The target, an EthD family reductase from Alphaproteobacteria: MAVAQLLVYSNPAAGKEAEYNRWYDEQHIPDLLKIPGVVAAQRFTTDGGEWSYVTVYELDTADQAMVMEGIQSRVDTPAMVMSDAIDLETVKMVFCAAASPRQSR

The starting binder, a nanobody numbered sequentially along its chain: QVQLVESGGGLVQAGGSLRLSCAASGISTRFYVIAWYRQDPGKQRALVARITANGNTIYDDSVKGRFTISRDNAKNTVHLQMNSLKPEDTAVYYCNAEAAFLGLDYWGQGTQVTVSS

The site on the target mixes greasy side chains, including Val75, Met82, Leu88, Val91 and Met93, with polar ones: Gln72, Asp76, Asp84 and Glu89. The nanobody reaches it with all three CDR loops. Every structure and binding outcome here is computed, not measured. Each mutant is compared with the incumbent, the best design so far.

The first mutant combines I27K with F101M, and the predicted binding outcome is a large loss. In the incumbent, CDR1's Ile27 grazes the target's Asp76, while CDR3's Phe101 rests against Val91 and Met93. The mutant cannot be placed reliably on the target. Trading a flat ring for flexible methionine may loosen that hydrophobic fit, but the lysine could also be responsible.

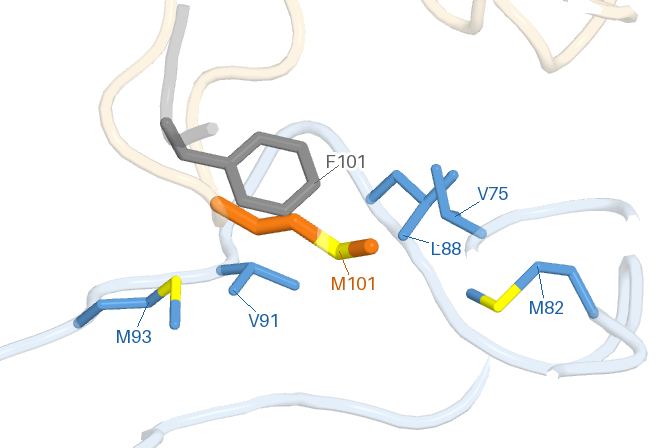
F101M near the target's Val91 and Met93, with the old side chain gray, the new one orange and target residues blue. In every panel, a dashed line is a polar contact in that particular model; some don't hold up in repeat predictions, and the text doesn't count them.

N54Y, in CDR2, is predicted to lower affinity. The binder's Asn54 hydrogen-bonds to the target's Asp87 and Glu89. Tyrosine lies against both, keeps a bond to Asp87 and reaches the backbone of Ile86, but gives up the bonds to Glu89, apparently a poor trade.

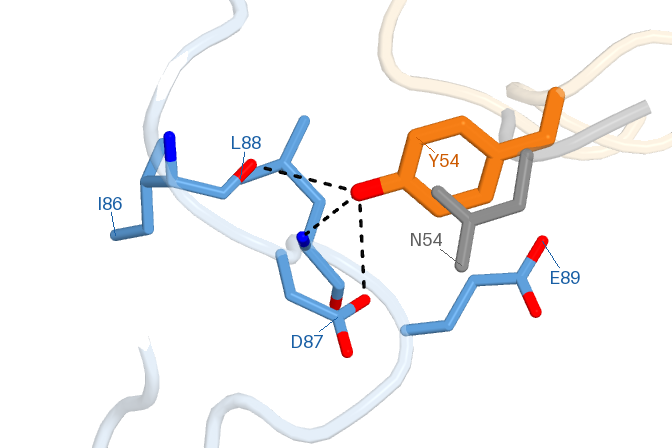
N54Y with target residues Ile86, Asp87, Leu88 and Glu89.

Introduced together, S28D and G55V leave predicted affinity severely compromised. CDR1's Ser28 hydrogen-bonds to the target's Asp76, and CDR2's Gly55 skims Glu89. The mutant has no dependable binding geometry. Aspartate could repel Asp76 and valine could strain the loop, but the effects cannot be separated.

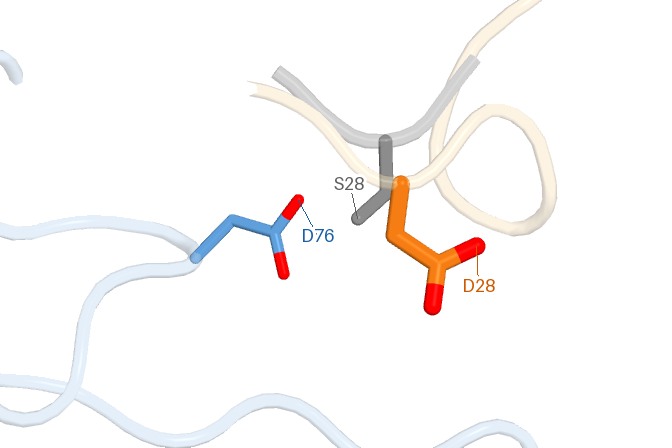
S28D beside the target's Asp76.

For R30V, the modelled outcome is a heavy loss. Arg30 in CDR1 forms a salt bridge with the target's Asp84, which short, uncharged valine cannot do. No convincing complex emerges, suggesting that this charge pair helps anchor the binder.

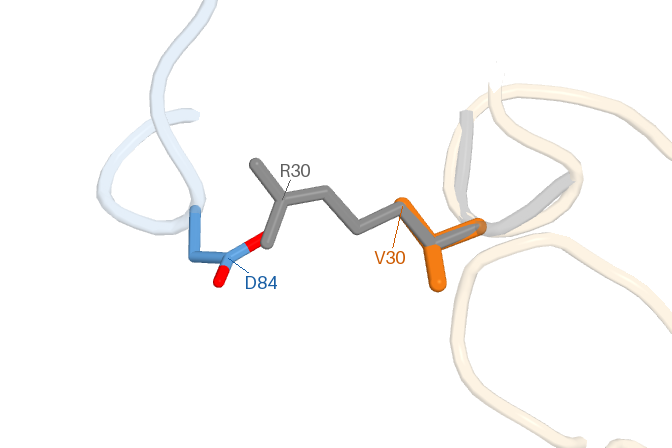
R30V, laid onto the incumbent's pose, with the target's Asp84.

The S28K mutant comes out as affinity-lowering in the prediction. Lysine swaps serine's hydrogen bonds to the target's Asp76 for a salt bridge and a bond to that residue's backbone, and the binder's Arg30 pairs with Asp76 too. These contacts look attractive and do not explain the decline.

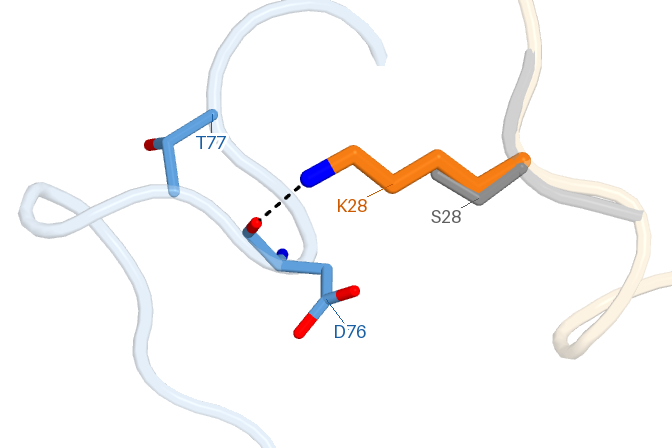
S28K near the target's Asp76 and Thr77, with the old binder laid onto the new pose.

With L104S, computed affinity is badly compromised. CDR3's Leu104 leans on the target's Gln72, and with serine there the binder finds no clear placement. Even a polar residue like glutamine has a carbon stem, which leucine probably covers better than serine can.

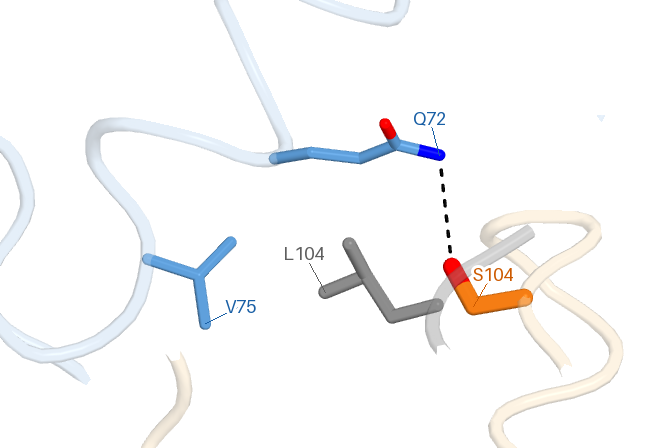
L104S with the target's Gln72 and Val75.

Against the incumbent, N54I is a predicted loss. Isoleucine cannot reproduce asparagine's side-chain hydrogen bonds to the target's Asp87 and Glu89, and it makes no lasting contact of its own. Like the tyrosine result, this suggests that a small polar group suits position 54 in this design.

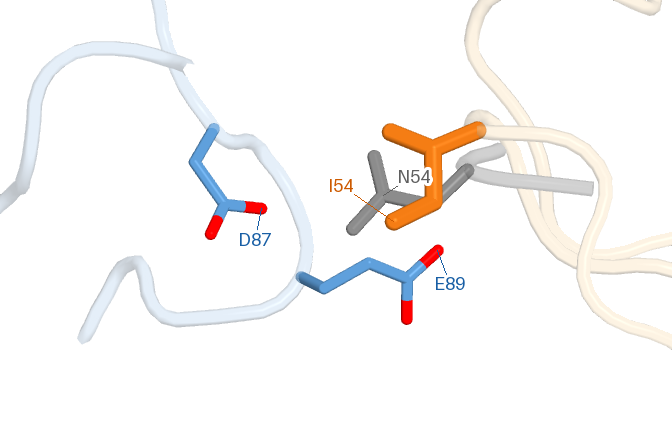
N54I beside the target's Asp87 and Glu89.

L102N is expected to lower affinity sharply. Leu102 in CDR3 touches the target's Val75 and hydrogen-bonds through its backbone to Gln72. The mutant's position on the target is uncertain. Asparagine is close to leucine in size, so burying a polar amide against a greasy helix face is the likely cost.

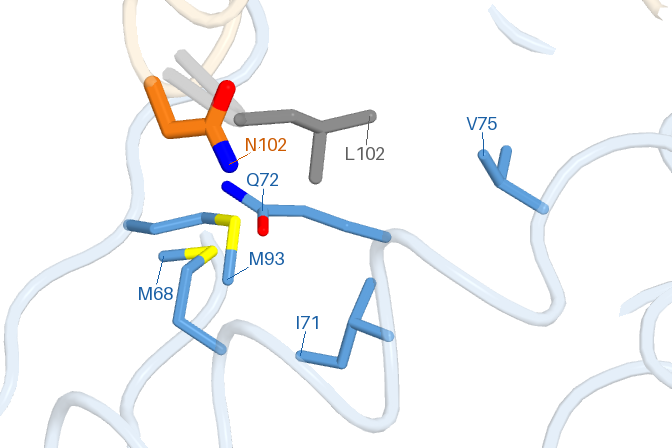
L102N, laid onto the incumbent's pose, with the target's Ile71, Gln72, Val75 and Met93.

Placed in CDR2, T52L improves predicted affinity. Threonine hydrogen-bonds to the target's Glu89, whereas leucine simply rests against it. The binder's Asn54 also loses its bonds to Asp87 and Glu89, but Ala53 gains a backbone bond to Glu89, and Phe31 now meets Ser83. The loop seems to settle into a fit that outweighs the lost bonds. This mutant becomes the incumbent.

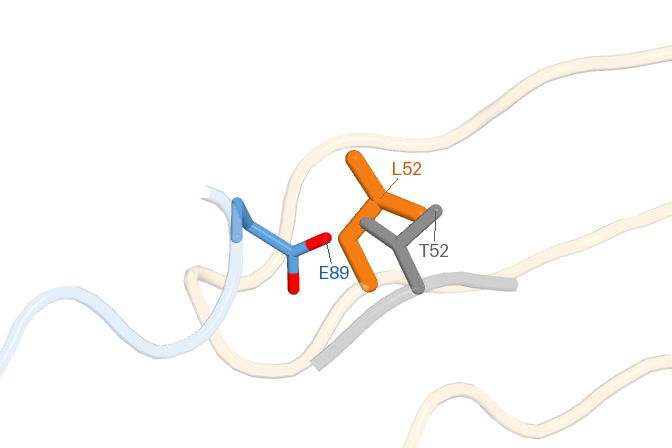
T52L beside the target's Glu89.

The computed outcome for Y32F is a large loss. CDR1's Tyr32 only brushes the target's Val75 and Asp76, and phenylalanine makes no consistent contact. The binder's Ser28 also loses its backbone bond to Asp76, and Phe31 leaves Ser83. The hydroxyl may help position CDR1, a bigger job than its faint contacts imply.

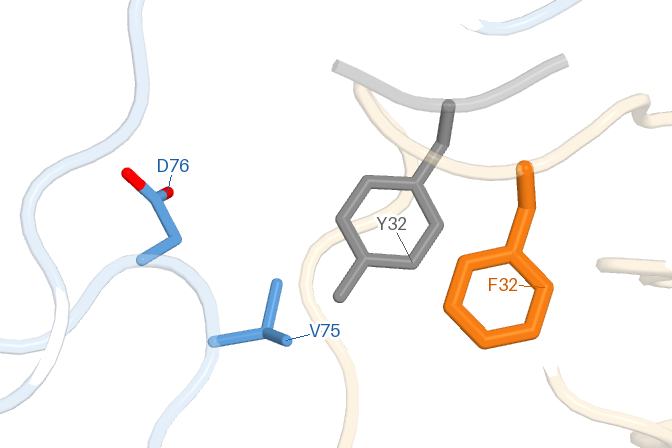
Y32F with the target's Val75 and Asp76.

The pairing of N54R and L104N is modelled as strongly affinity-lowering. By now the binder's Asn54 hardly reaches the target's Glu89, while Leu104 still covers Gln72. No trustworthy arrangement results. Losing that leucine would fit the L104S result, although arginine may contribute.

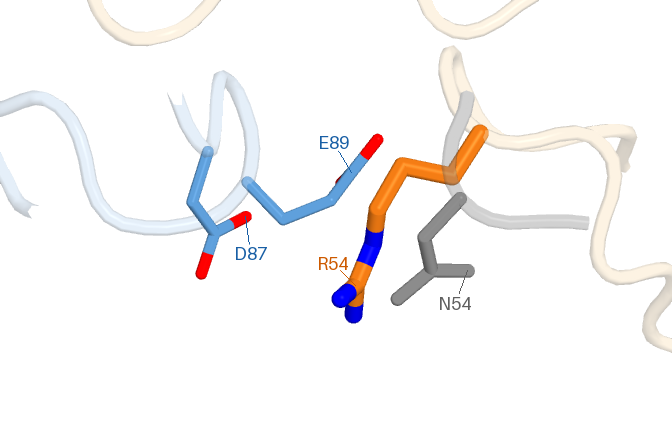
N54R near the target's Asp87 and Glu89.

R30G gives a predicted affinity that is greatly compromised. Glycine abandons the salt bridge to the target's Asp84. The binder's Phe31 shifts its contact from Ser83 to Val75, and Ser28 loses a bond to Asp76. As with valine, removing the charged anchor appears to unsettle the interface.

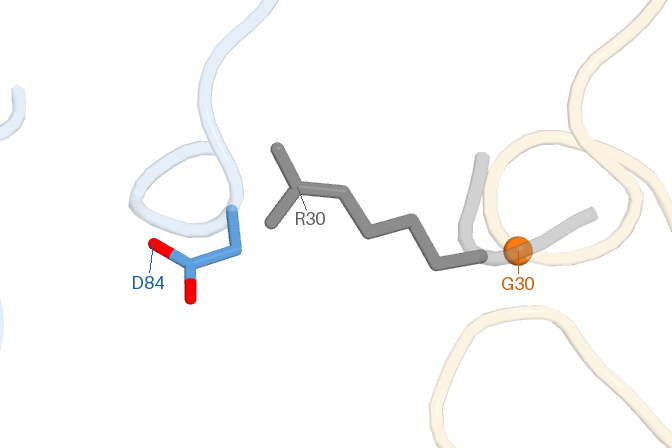
R30G with the target's Asp84.

For F31A, the prediction is a steep loss. The ring of CDR1's Phe31 spans the target's Asp76, Met82, Ser83 and Leu88. With only a methyl group left, the binder has no well-defined seat, presumably because a central piece of hydrophobic contact is gone.

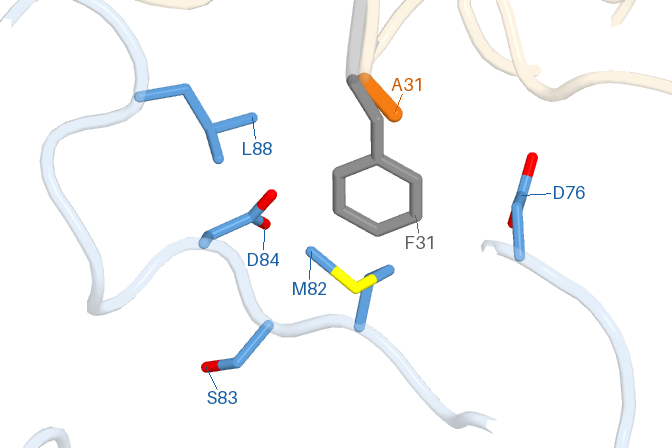
F31A, laid onto the incumbent's pose, with the target's Asp76, Met82, Ser83 and Leu88.

The mutant carrying A99R and F101Y, both in CDR3, is predicted to be affinity-enhancing. Ala99 has no regular partner, but arginine forms a salt bridge with the target's Asp76. Tyr101 keeps phenylalanine's contacts with Leu88, Val91 and Met93. CDR1 changes partners too: Ser28 and Phe31 release Asp76, while Ile27 and Tyr32 close against it, the latter with a hydrogen bond. The new charge pair is a plausible cause, though neither replacement is tested alone. Both carry forward.

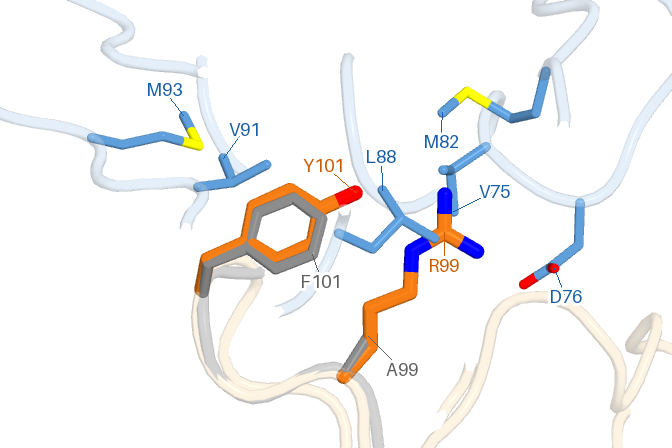
A99R and F101Y with the target's Asp76, Leu88, Val91 and Met93.

With G103S, computed affinity is about conserved. CDR3's Gly103 makes no persistent contact, and serine just grazes the target's Gln72, while the binder's Phe31 slips off Ser83. The position seems to have room for a small side chain without benefiting from it, and the incumbent stays.

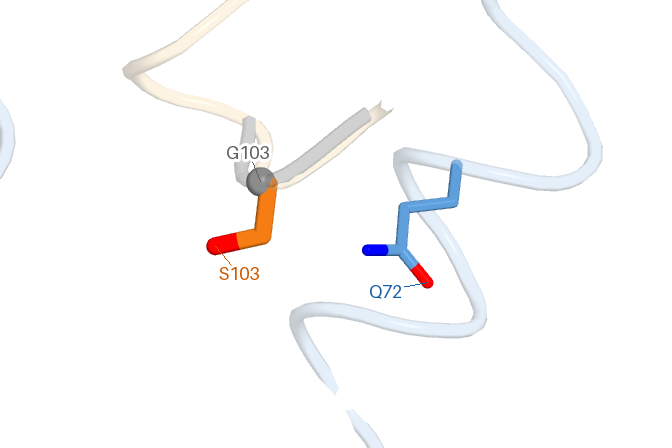
G103S beside the target's Gln72.

The predicted binding outcome for A53T is a gain. Threonine keeps this CDR2 position's contact with the target's Leu88 and its backbone bond to Glu89, and adds a side-chain hydrogen bond to Glu89. Having both a methyl and a hydroxyl probably suits a spot where a greasy residue adjoins an acid. The replacement joins the incumbent.

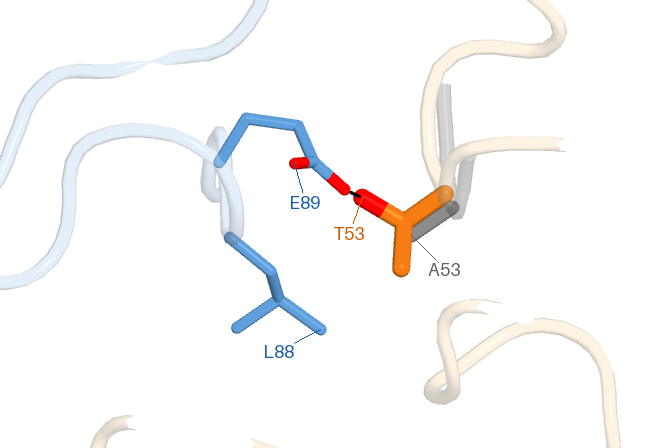
A53T with the target's Leu88 and Glu89.

E98L is modelled as severely affinity-lowering. CDR3's Glu98 has no stable contact with the target, yet the mutant cannot be docked with any certainty. Interface contacts do not explain this; the glutamate may support the loop's shape.

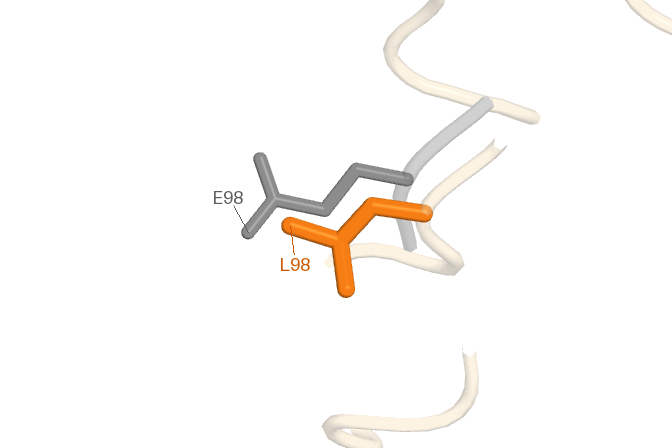
E98L, with no target residue close enough to draw.

Together, F31G and Y101N leave expected affinity deeply compromised. Gly31 gives up the target's Met82 and scarcely reaches Leu88. Asn101 trades the ring's contacts with Leu88, Val91 and Met93 for a hydrogen bond to Val91's backbone. The binder's Ile27 and Tyr32 also leave Asp76, though Thr53 moves against Glu89. Stripping both rings from the hydrophobic patch probably costs far more than the new contacts return.

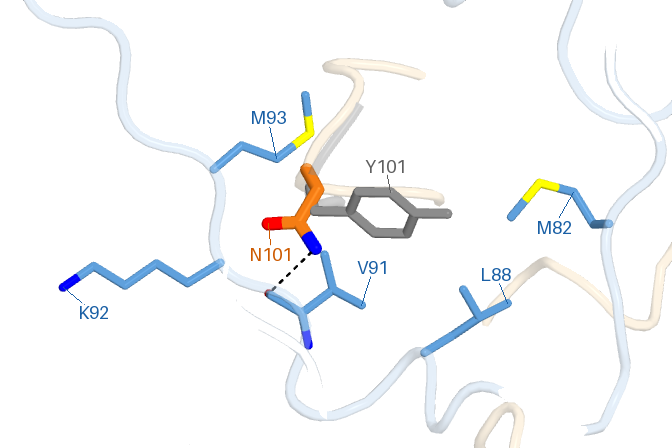
Y101N with the target's Leu88, Val91 and Met93.

For F31W combined with L102F, the computed result is a large loss. Trp31 still touches the target's Met82 and Leu88. Phe102 keeps leucine's contacts with Ile71 and Val75 but exchanges Met93 for Met82 and loses the backbone bond to Gln72, while the binder's Thr53 again presses on Glu89. The larger side chains may crowd each other around Met82, but neither can be singled out.

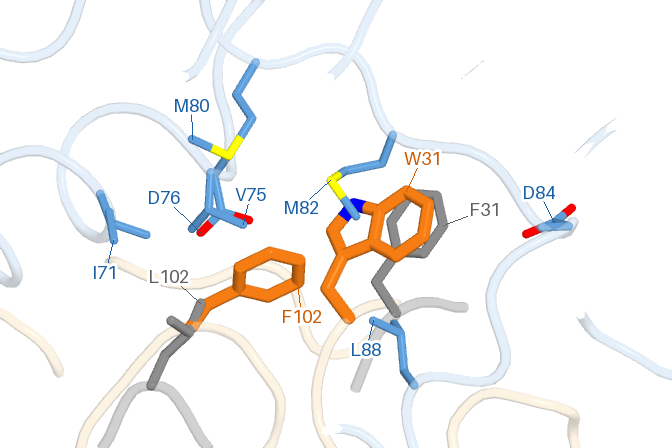
F31W and L102F with target residues including Ile71, Val75, Met82 and Leu88.

The best design overall carries T52L, A53T, A99R and F101Y. It is predicted to bind far better than the starting nanobody, with a confidently modelled interface.

Its sequence: QVQLVESGGGLVQAGGSLRLSCAASGISTRFYVIAWYRQDPGKQRALVARILTNGNTIYDDSVKGRFTISRDNAKNTVHLQMNSLKPEDTAVYYCNAERAYLGLDYWGQGTQVTVSS

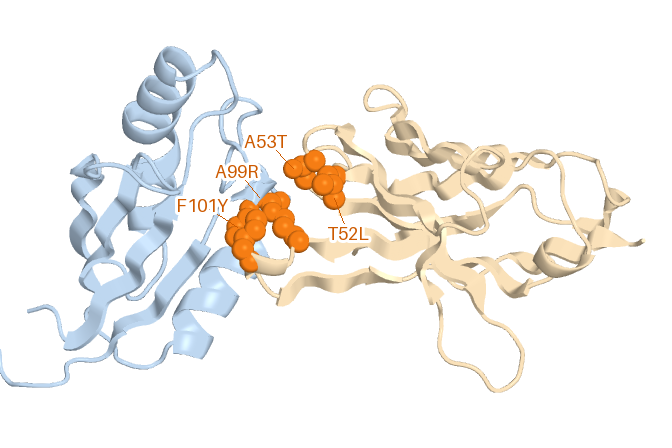
The final complex, with the target pale blue, the binder pale orange and side chains that differ from the start as orange spheres.

For this target, the predictions favor a well-fitted hydrophobic center. The binder's Phe31 covers Met82 and Leu88, an aromatic ring at 101 covers Leu88, Val91 and Met93, and Leu102 meets Ile71, Val75 and Met93. Leu104 lies along Gln72.

Around that center, they favor well-placed partners for the target's acids: the binder's Arg30 for Asp84, Arg99 and Tyr32 for Asp76, and Thr53 for Glu89, with Leu52 alongside.

They disfavor shrinking the central side chains or making them polar, enlarging 31 and 102 together, and removing Arg30 or the hydroxyl of Tyr32. Glu98 is worth keeping despite its lack of target contact. Positive charge beside an acid is no guarantee, since lysine at 28 makes its salt bridge and is still predicted to weaken binding.